# Side-chain replacements in a minibinder against a ribonuclease P protein

The target was the ribonuclease P protein component from Kangiellaceae.

Target sequence: MSDEQACEKQLSADFPTSLRLLTAEDYKRVFNNNPLKIVCPPYTLLAVPNLKDCSRIGLIVAKKNVRNAVDRNRIKRLARESFRLNQHQIPTYDIVLLARCGSSQLPNKVLFGHLEQLWIRLQKRSSK

Starting binder sequence: QSIYSRFQSHFDIIYEILKGESKRTKRRAFRRLIRAYYKAGELSEDEADDLEDIADALLDLEFQ

This is the structural model for those sequences.
Amino acid sequence: MSDEQACEKQLSADFPTSLRLLTAEDYKRVFNNNPLKIVCPPYTLLAVPNLKDCSRIGLIVAKKNVRNAVDRNRIKRLARESFRLNQHQIPTYDIVLLARCGSSQLPNKVLFGHLEQLWIRLQKRSSK
Amino acid sequence: QSIYSRFQSHFDIIYEILKGESKRTKRRAFRRLIRAYYKAGELSEDEADDLEDIADALLDLEFQ
């Protein structure tokens, strides 16, 4: 098992498919249900309440914004890790997170800080 | 109705009209629609960028 495969296996064990938006229909449900929008550059977060036991996240890291595949994978991994660590504080929403131009140029610590702000703002915007 | 919901409806219509056409052809049509709304002042620059990213992502998922 390569180092990349071992790393992916560990992240997959901590980030099961039950926490992920997987299909186009999963993503469309967020878009079609008047989502909350939260912007914390370089991220845009769109979210709708769900009727499930947990929050779910889908990621959009477009090639036009992040040309290097290694950088796209890093940005996705950071977002997944931040979501995983905060999943019990995040309200039960289906979330689409878009990463924009400039995200690949920021160090991990800065990106984590921006992601934490998104979770805090989502909590404040959700009315429970 | 949010701009994301309205554009999702437009994307679905375009997808059906262009059924059988290439991913490139569909992407081009989506981008032309987004650009037209942006030029008409109906979208901010950030909204147009978001919609382009969303359209590309949905096409990638449909063609997997």
């Amino acid at each position: 098992m390569s180092d990349e495969q071992a790393c992916e296996k560990q992240l997959s064990a901590d980030f099961p498919t039950s926490l992920r938006l997987l299909t186009a229909e999963d993503y469309k449900r967020v878009f079609n249900n008047n989502p909350l929008k939260i912007v914390c550059p370089p991220y845009t977060l769109l979210a709708v309440p769900n009727l499930k036991d947990c929050s779910r996240i889908g990621l959009i890291v477009a090639k036009k914004n992040v040309r290097n595949a290694v950088d796209r994978n890093r940005i996705k991994r950071l977002a997944r890790e931040s979501f995983r660590l905060n999943q019990h504080q995040i309200p039960t929403y289906d979330i689409v997170l878009l990463a924009r131009c400039g995200s690949s140029q920021l160090p991990n610590k800065v990106l984590f800080g921006h992601l934490e702000q998104l979770w805090i703002r989502l909590q404040k915007r959700s009315s429970k | 109705q949010s701009i994301y919901s309205r554009f999702q409806s437009h994307f679905d219509i375009i997808y059906e009209i262009l059924k059988g056409e290439s991913k490139r052809t569909k992407r081009r049509a989506f981008r032309r629609l987004i650009r037209a709304y942006y030029k008409a002042g109906e979208l901010s620059e950030d909204e147009a960028d978001d919609l382009e990213d969303i359209a590309d992502a949905l096409l990638d998922l449909e063609f997997q």

All structures and changes in binding described here were predicted by computation, not measured.

## 1. Methionine in place of Gln8

Methionine in place of the binder's Gln8 was predicted to be favorable toward the target. Glutamine had rested against target Lys28 and Asn32. Methionine kept both contacts and added Phe31, whose ring probably suited a flexible, nonpolar neighbor. This mutant became the baseline, the best design so far and the parent of the next mutant.

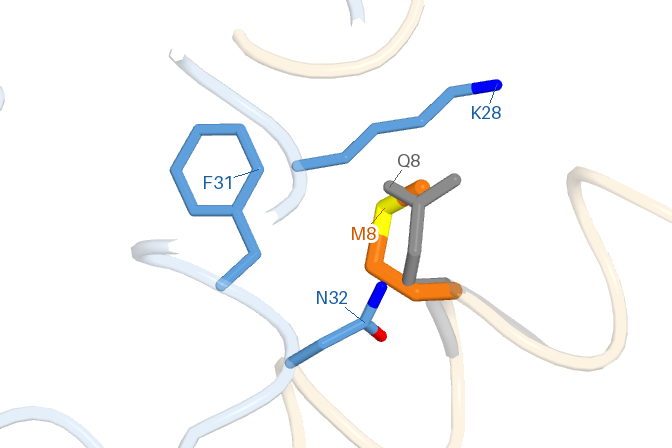
Methionine (orange) in place of Gln8 (gray), with target Lys28, Phe31 and Asn32 (blue). Here and below, any dashes link polar atoms that lie close in one sampled model; a bond that most other predictions lack is treated as absent in the text.

## 2. Serine in place of Asp49

With serine installed in place of Asp49, the design was modelled as a superior binder. A salt bridge to target Arg100 gave way to side-chain and backbone hydrogen bonds with target Lys64. Nearby, binder Glu47 took over target Lys37 from binder Asp50, which gained a hydrogen bond to target Thr44. The benefit may have come from this wider rearrangement, and Ser49 was retained.

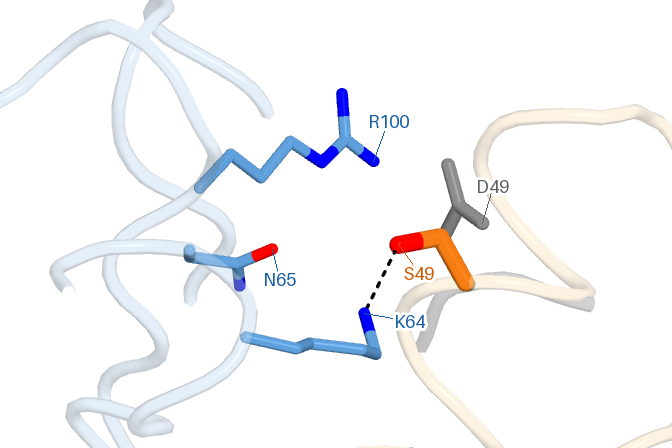
Serine in place of Asp49, with target Lys64, Asn65 and Arg100.

## 3. Isoleucine in place of Asp50

Calculations indicated that isoleucine in place of Asp50 was roughly neutral toward complex formation. Isoleucine only grazed aspartate's target partners, Thr44, Leu98 and Arg100. New salt bridges, from binder Asp53 to target Arg100 and binder Asp46 to target Lys37, may have compensated. The baseline was unchanged.

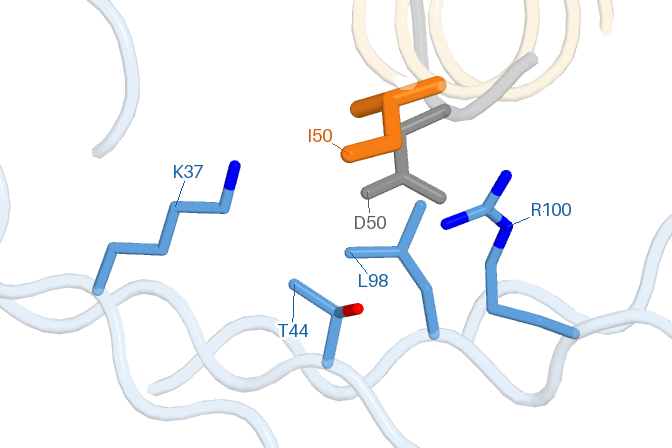
Isoleucine in place of Asp50, with target Lys37, Thr44, Leu98 and Arg100.

## 4. Lysine in place of Glu47

For lysine in place of Glu47, the computed effect was strongly unfavorable for binding. The salt bridge to target Lys37 disappeared, and the two positive charges probably repelled each other. Binder Ser5 and Asp50 also lost hydrogen bonds to the target. Glu47 stayed.

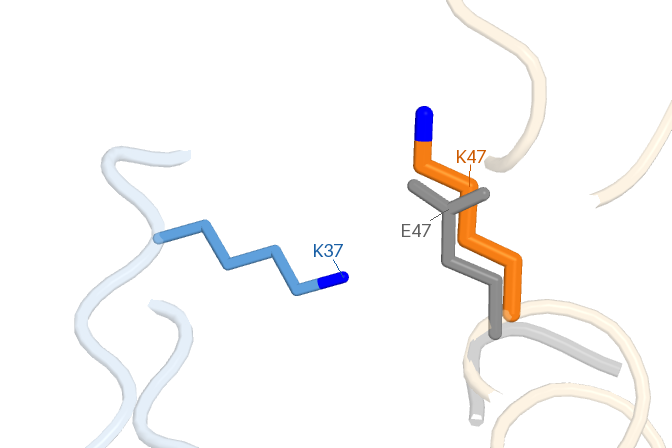
Lysine in place of Glu47, with target Lys37.

## 5. Histidine in place of Ala57

Histidine in place of Ala57 drew a favorable prediction against the target. Alanine had touched only target Ile60. Histidine preserved that contact while stacking against or beside target Tyr27 and hydrogen-bonding to it, apparently using room that a methyl group could not fill. His57 joined the baseline.

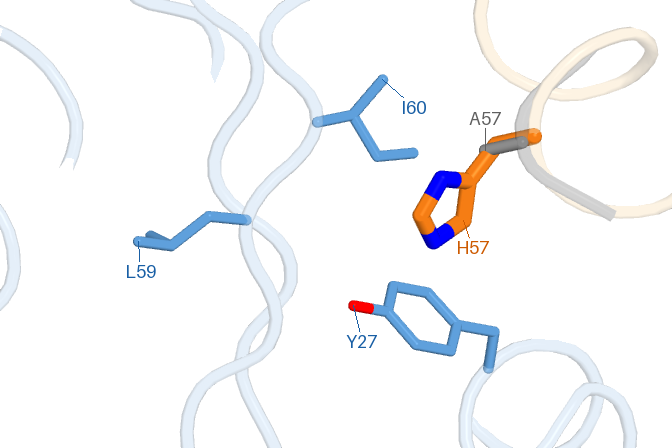
Histidine in place of Ala57, with target Tyr27, Leu59 and Ile60.

## 6. Glutamine in place of Ser5

With glutamine in place of Ser5, the mutant was expected to be an equivalent binder. Serine's hydrogen bonds to target Phe31 and Asn34 were lost, while packing and a hydrogen bond to target Asn32 survived. The lost bonds seemingly contributed little on balance. Ser5 remained.

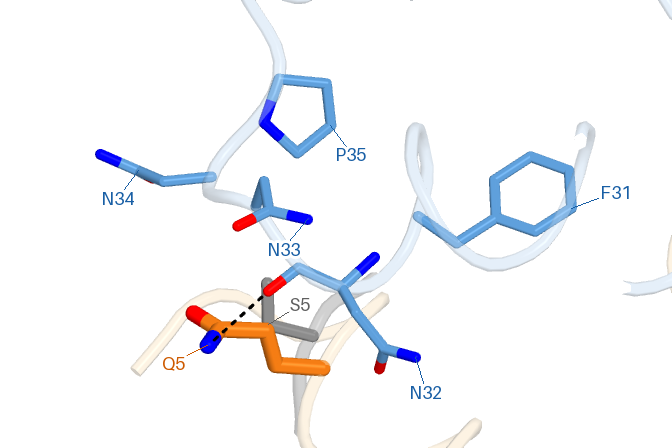
Glutamine in place of Ser5, with target Phe31 through Pro35.

## 7. Tryptophan in place of Ile54

In the calculations, tryptophan in place of Ile54 disfavored complex formation. Isoleucine had lain against target Phe31 and Leu98; tryptophan left Leu98 and spread over Tyr27, Lys28, Phe31 and Ile60. Binder Ser5 meanwhile lost hydrogen bonds to the target backbone, suggesting that the bulky ring disturbed the seating of the first helix. Ile54 was kept.

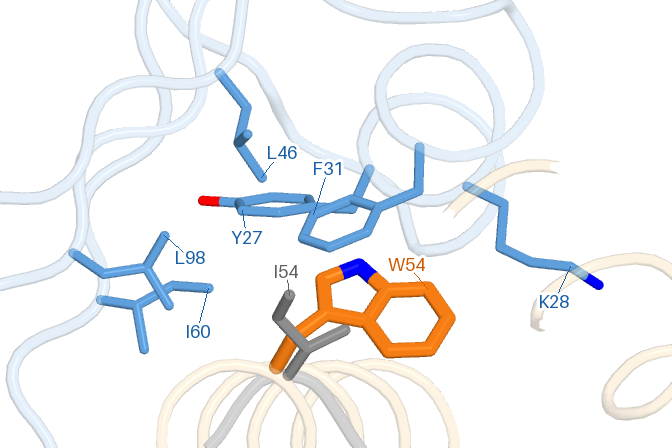
Tryptophan in place of Ile54, with target Tyr27, Lys28, Phe31, Ile60 and Leu98.

## 8. Serine in place of Asp53, leucine in place of Glu62

For serine in place of Asp53 together with leucine in place of Glu62, the predicted effect was favorable for binding. Ser53 hydrogen-bonded to target Lys64 and Asn65, giving up aspartate's salt bridge to Lys64 and its contact with Ala62. Leu62 still lay against target Ala24, but shed both a salt bridge to target Lys28 and a like-charge approach to target Glu25. Relief of that repulsion may have helped, although neither replacement was tested alone. Both entered the baseline.

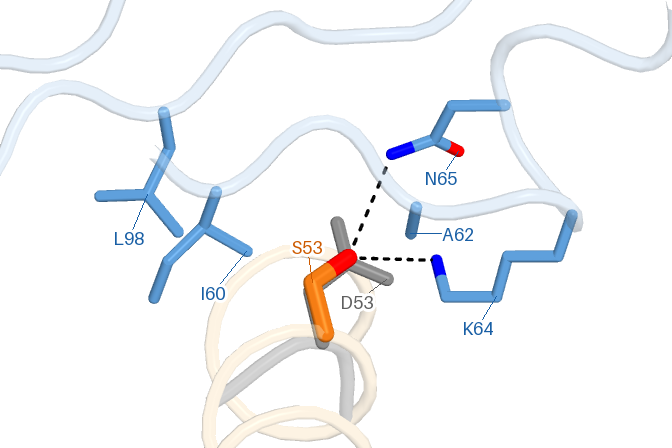
Serine in place of Asp53, with target Ala62, Lys64 and Asn65.

## 9. Valine in place of Leu58

Valine in place of Leu58 had no appreciable predicted effect on binding to the target. Leucine had leaned on target Ala24 and Phe31, which the shorter valine scarcely reached, so close packing here appeared dispensable. The baseline kept leucine.

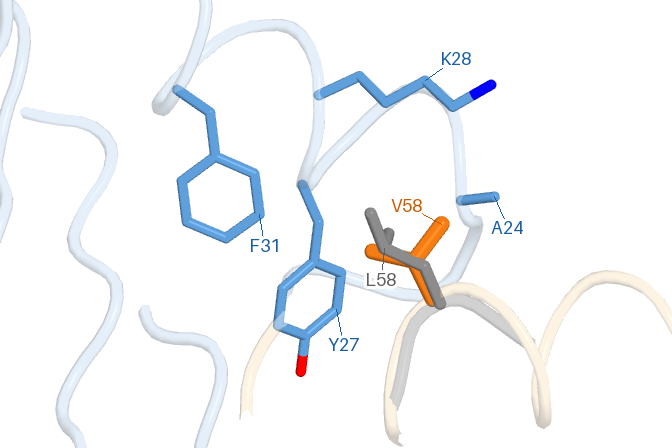
Valine in place of Leu58, with target Ala24, Tyr27, Lys28 and Phe31.

## 10. Methionine in place of Ser2

With methionine installed in place of Ser2, the binder was computed to be about equivalent. This loop serine had only brushed target Phe31, Asn34 and Pro35, and methionine found no lasting partner. The replacement was not adopted.

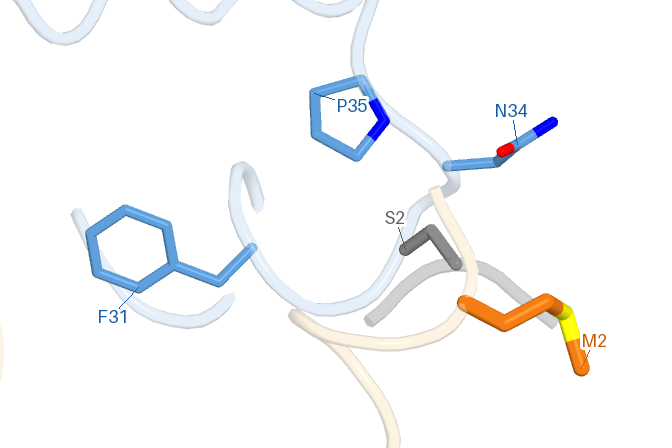
Methionine in place of Ser2, with target Phe31, Asn34 and Pro35.

## 11. Isoleucine in place of Leu58

Calculations found isoleucine in place of Leu58 essentially neutral toward complex formation. It added target Tyr27 and Lys28 to leucine's contacts, but binder Met8 lost target Asn32 and binder Phe11 lost target Lys28, perhaps an even trade. The baseline stood.

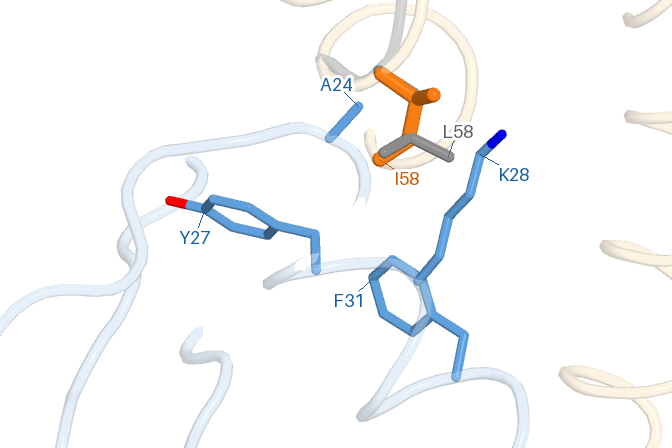
Isoleucine in place of Leu58, with target Ala24, Tyr27, Lys28 and Phe31.

## 12. Tyrosine in place of Asp50

For tyrosine in place of Asp50, the modelled effect was highly unfavorable for binding. Tyrosine still hydrogen-bonded to target Thr44, but lay against target Arg100 without a salt bridge, and binder Tyr4 lost its hold on target Lys37. Unlike the isoleucine mutant, this one gained no compensating ion pairs, which may explain the difference. It was discarded.

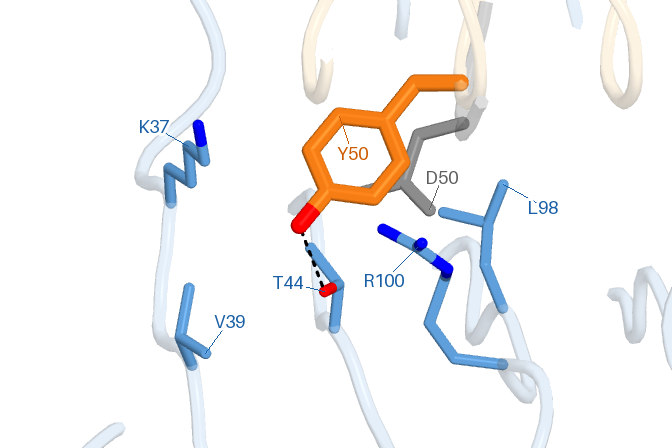
Tyrosine in place of Asp50, with target Lys37, Thr44, Leu98 and Arg100.

## 13. Threonine in place of Asp50

Threonine in place of Asp50 was predicted to be unfavorable toward the target. The bonds to target Thr44 and Arg100 vanished, as did the salt bridge from binder Glu47 to target Lys37. Isoleucine may have been tolerated earlier because binder Asp53, now a serine, could then take over Arg100. Asp50 stayed.

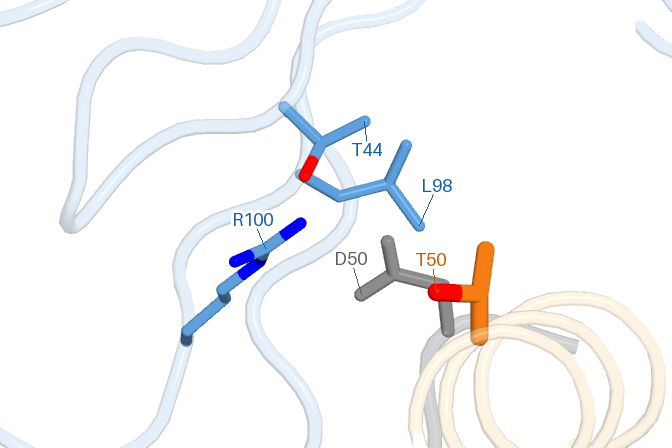
Threonine in place of Asp50, with target Thr44, Leu98 and Arg100.

## 14. Alanine in place of Asp46, proline in place of Leu58

With alanine in place of Asp46 and proline in place of Leu58, the mutant was modelled as a far inferior binder. Ala46 could form no salt bridge to target Arg100, and Pro58 lost target Ala24 and Phe31. Proline, lacking a backbone NH, may also have distorted the third helix, but the two effects could not be separated. Neither replacement was kept.

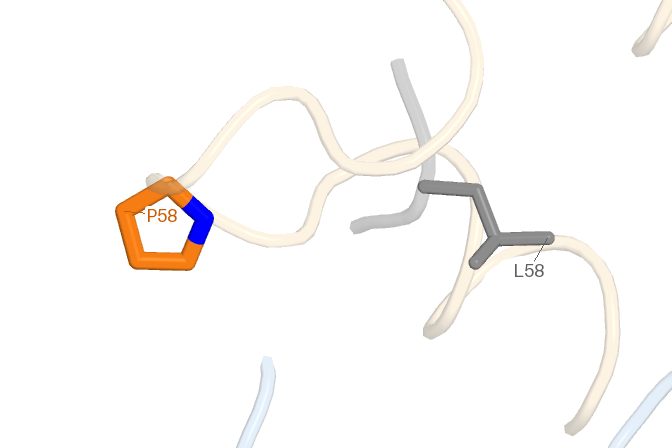
Proline in place of Leu58, with the previous binder laid onto the new pose and no target residue near enough to draw.

## 15. Phenylalanine in place of Ser2

By calculation, phenylalanine in place of Ser2 was about neutral toward complex formation. Like methionine, it exchanged serine's marginal contacts for no persistent ones, and the baseline was left alone.

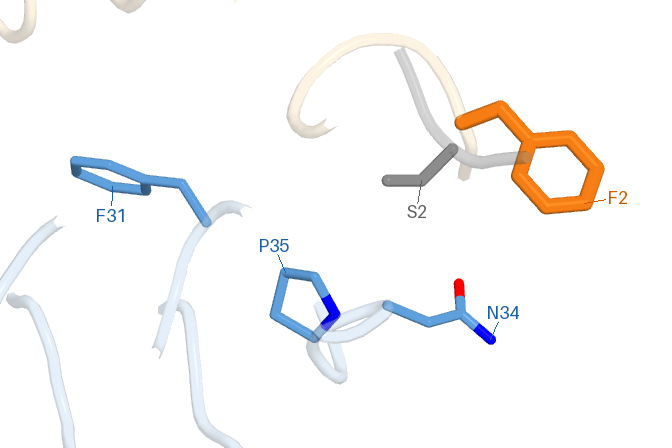
Phenylalanine in place of Ser2, with target Phe31, Asn34 and Pro35.

## 16. Asparagine in place of Glu47

For asparagine in place of Glu47, the expected effect was neutral for binding. A hydrogen bond to target Lys37 replaced the salt bridge, suggesting that an uncharged acceptor sufficed where a positive charge had not. Glu47 remained in the baseline.

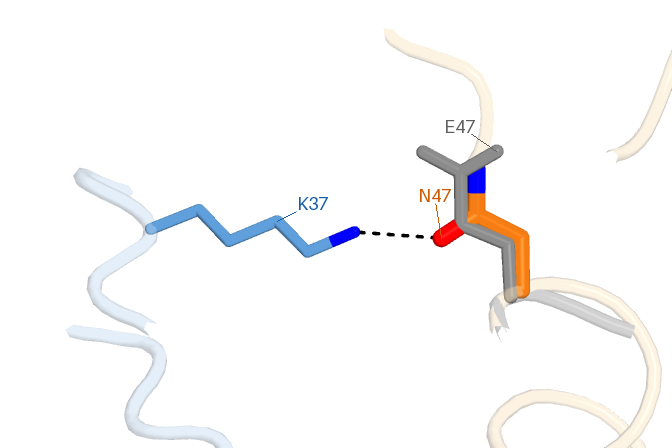
Asparagine in place of Glu47, with target Lys37.

## 17. Phenylalanine in place of Met8

Phenylalanine in place of Met8 drew an unfavorable prediction against the target. Methionine had spanned target Lys28, Phe31 and Asn32, whereas phenylalanine met only Phe31, and binder Tyr4 lost its own contact with that residue. The rigid ring probably conformed less well than the flexible chain. Met8 was retained.

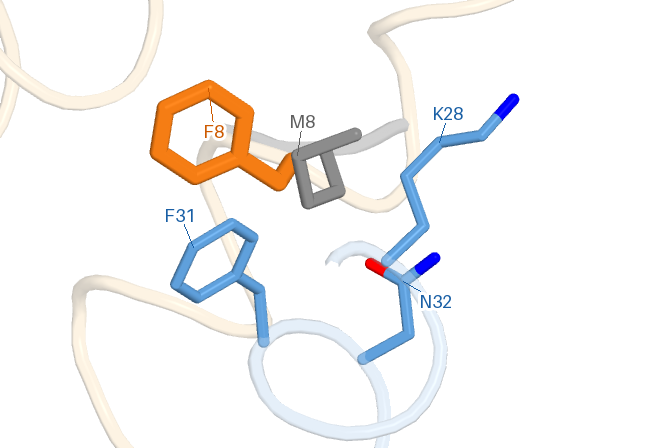
Phenylalanine in place of Met8, with target Lys28, Phe31 and Asn32.

## 18. Isoleucine in place of Lys26, alanine in place of Phe30

With isoleucine in place of Lys26 and alanine in place of Phe30, the binder was predicted to be equivalent. Both positions lay in its second helix and made no sustained contact with the target before or after. Neither replacement was carried forward.

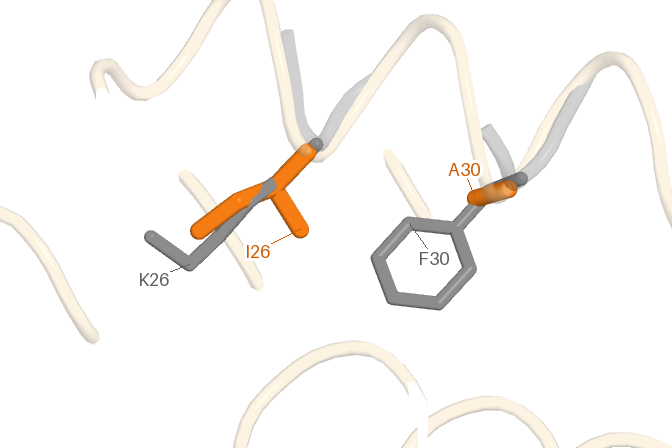
Isoleucine in place of Lys26 and alanine in place of Phe30, with no target residue near enough to draw.

## What the target asked of a binder

The best design was mutant 8, which carried Met8, Ser49, Ser53, His57 and Leu62. It was predicted to bind far better than the starting design, through a confidently modelled interface.

Final binder sequence: QSIYSRFMSHFDIIYEILKGESKRTKRRAFRRLIRAYYKAGELSEDEASDLESIADHLLDLLFQ

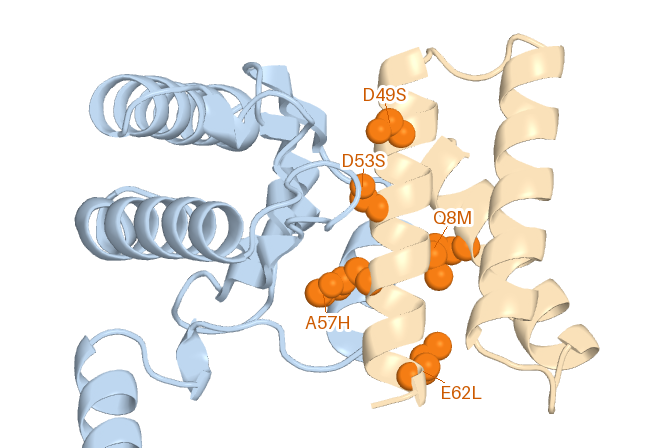
The final complex, with the target pale blue, the binder pale orange and the replaced side chains as orange spheres.

The predictions favored a binder whose first and third helices covered the target's nonpolar surface around Ala24, Tyr27, Phe31, Ile60 and Leu98. Binder Tyr4, Met8, Ile54, His57, Leu58, Leu61 and Leu62 supplied this cover. Fit appeared to matter more than size: position 8 did best with flexible methionine, 54 with compact isoleucine and 57 with a ring able to hydrogen-bond, while 58 accepted leucine, isoleucine or valine.

Around that surface, the predictions favored polar partners for the target's basic residues: an acid at binder position 50 for Arg100, an acid or amide at 47 for Lys37, and serine at 49 for Lys64. Binder Asp12, Asp46 and Glu52 added salt bridges that were not individually tested, and Ser53 and Leu62 were favored as a pair.

The changes to avoid, according to the predictions, were a positive charge at 47, bulky aromatics at 8 and 54, uncompensated loss of the acid at 50, and proline at 58 combined with loss of the acid at 46. The replacements tried at 2, 5, 26 and 30 offered no predicted gain.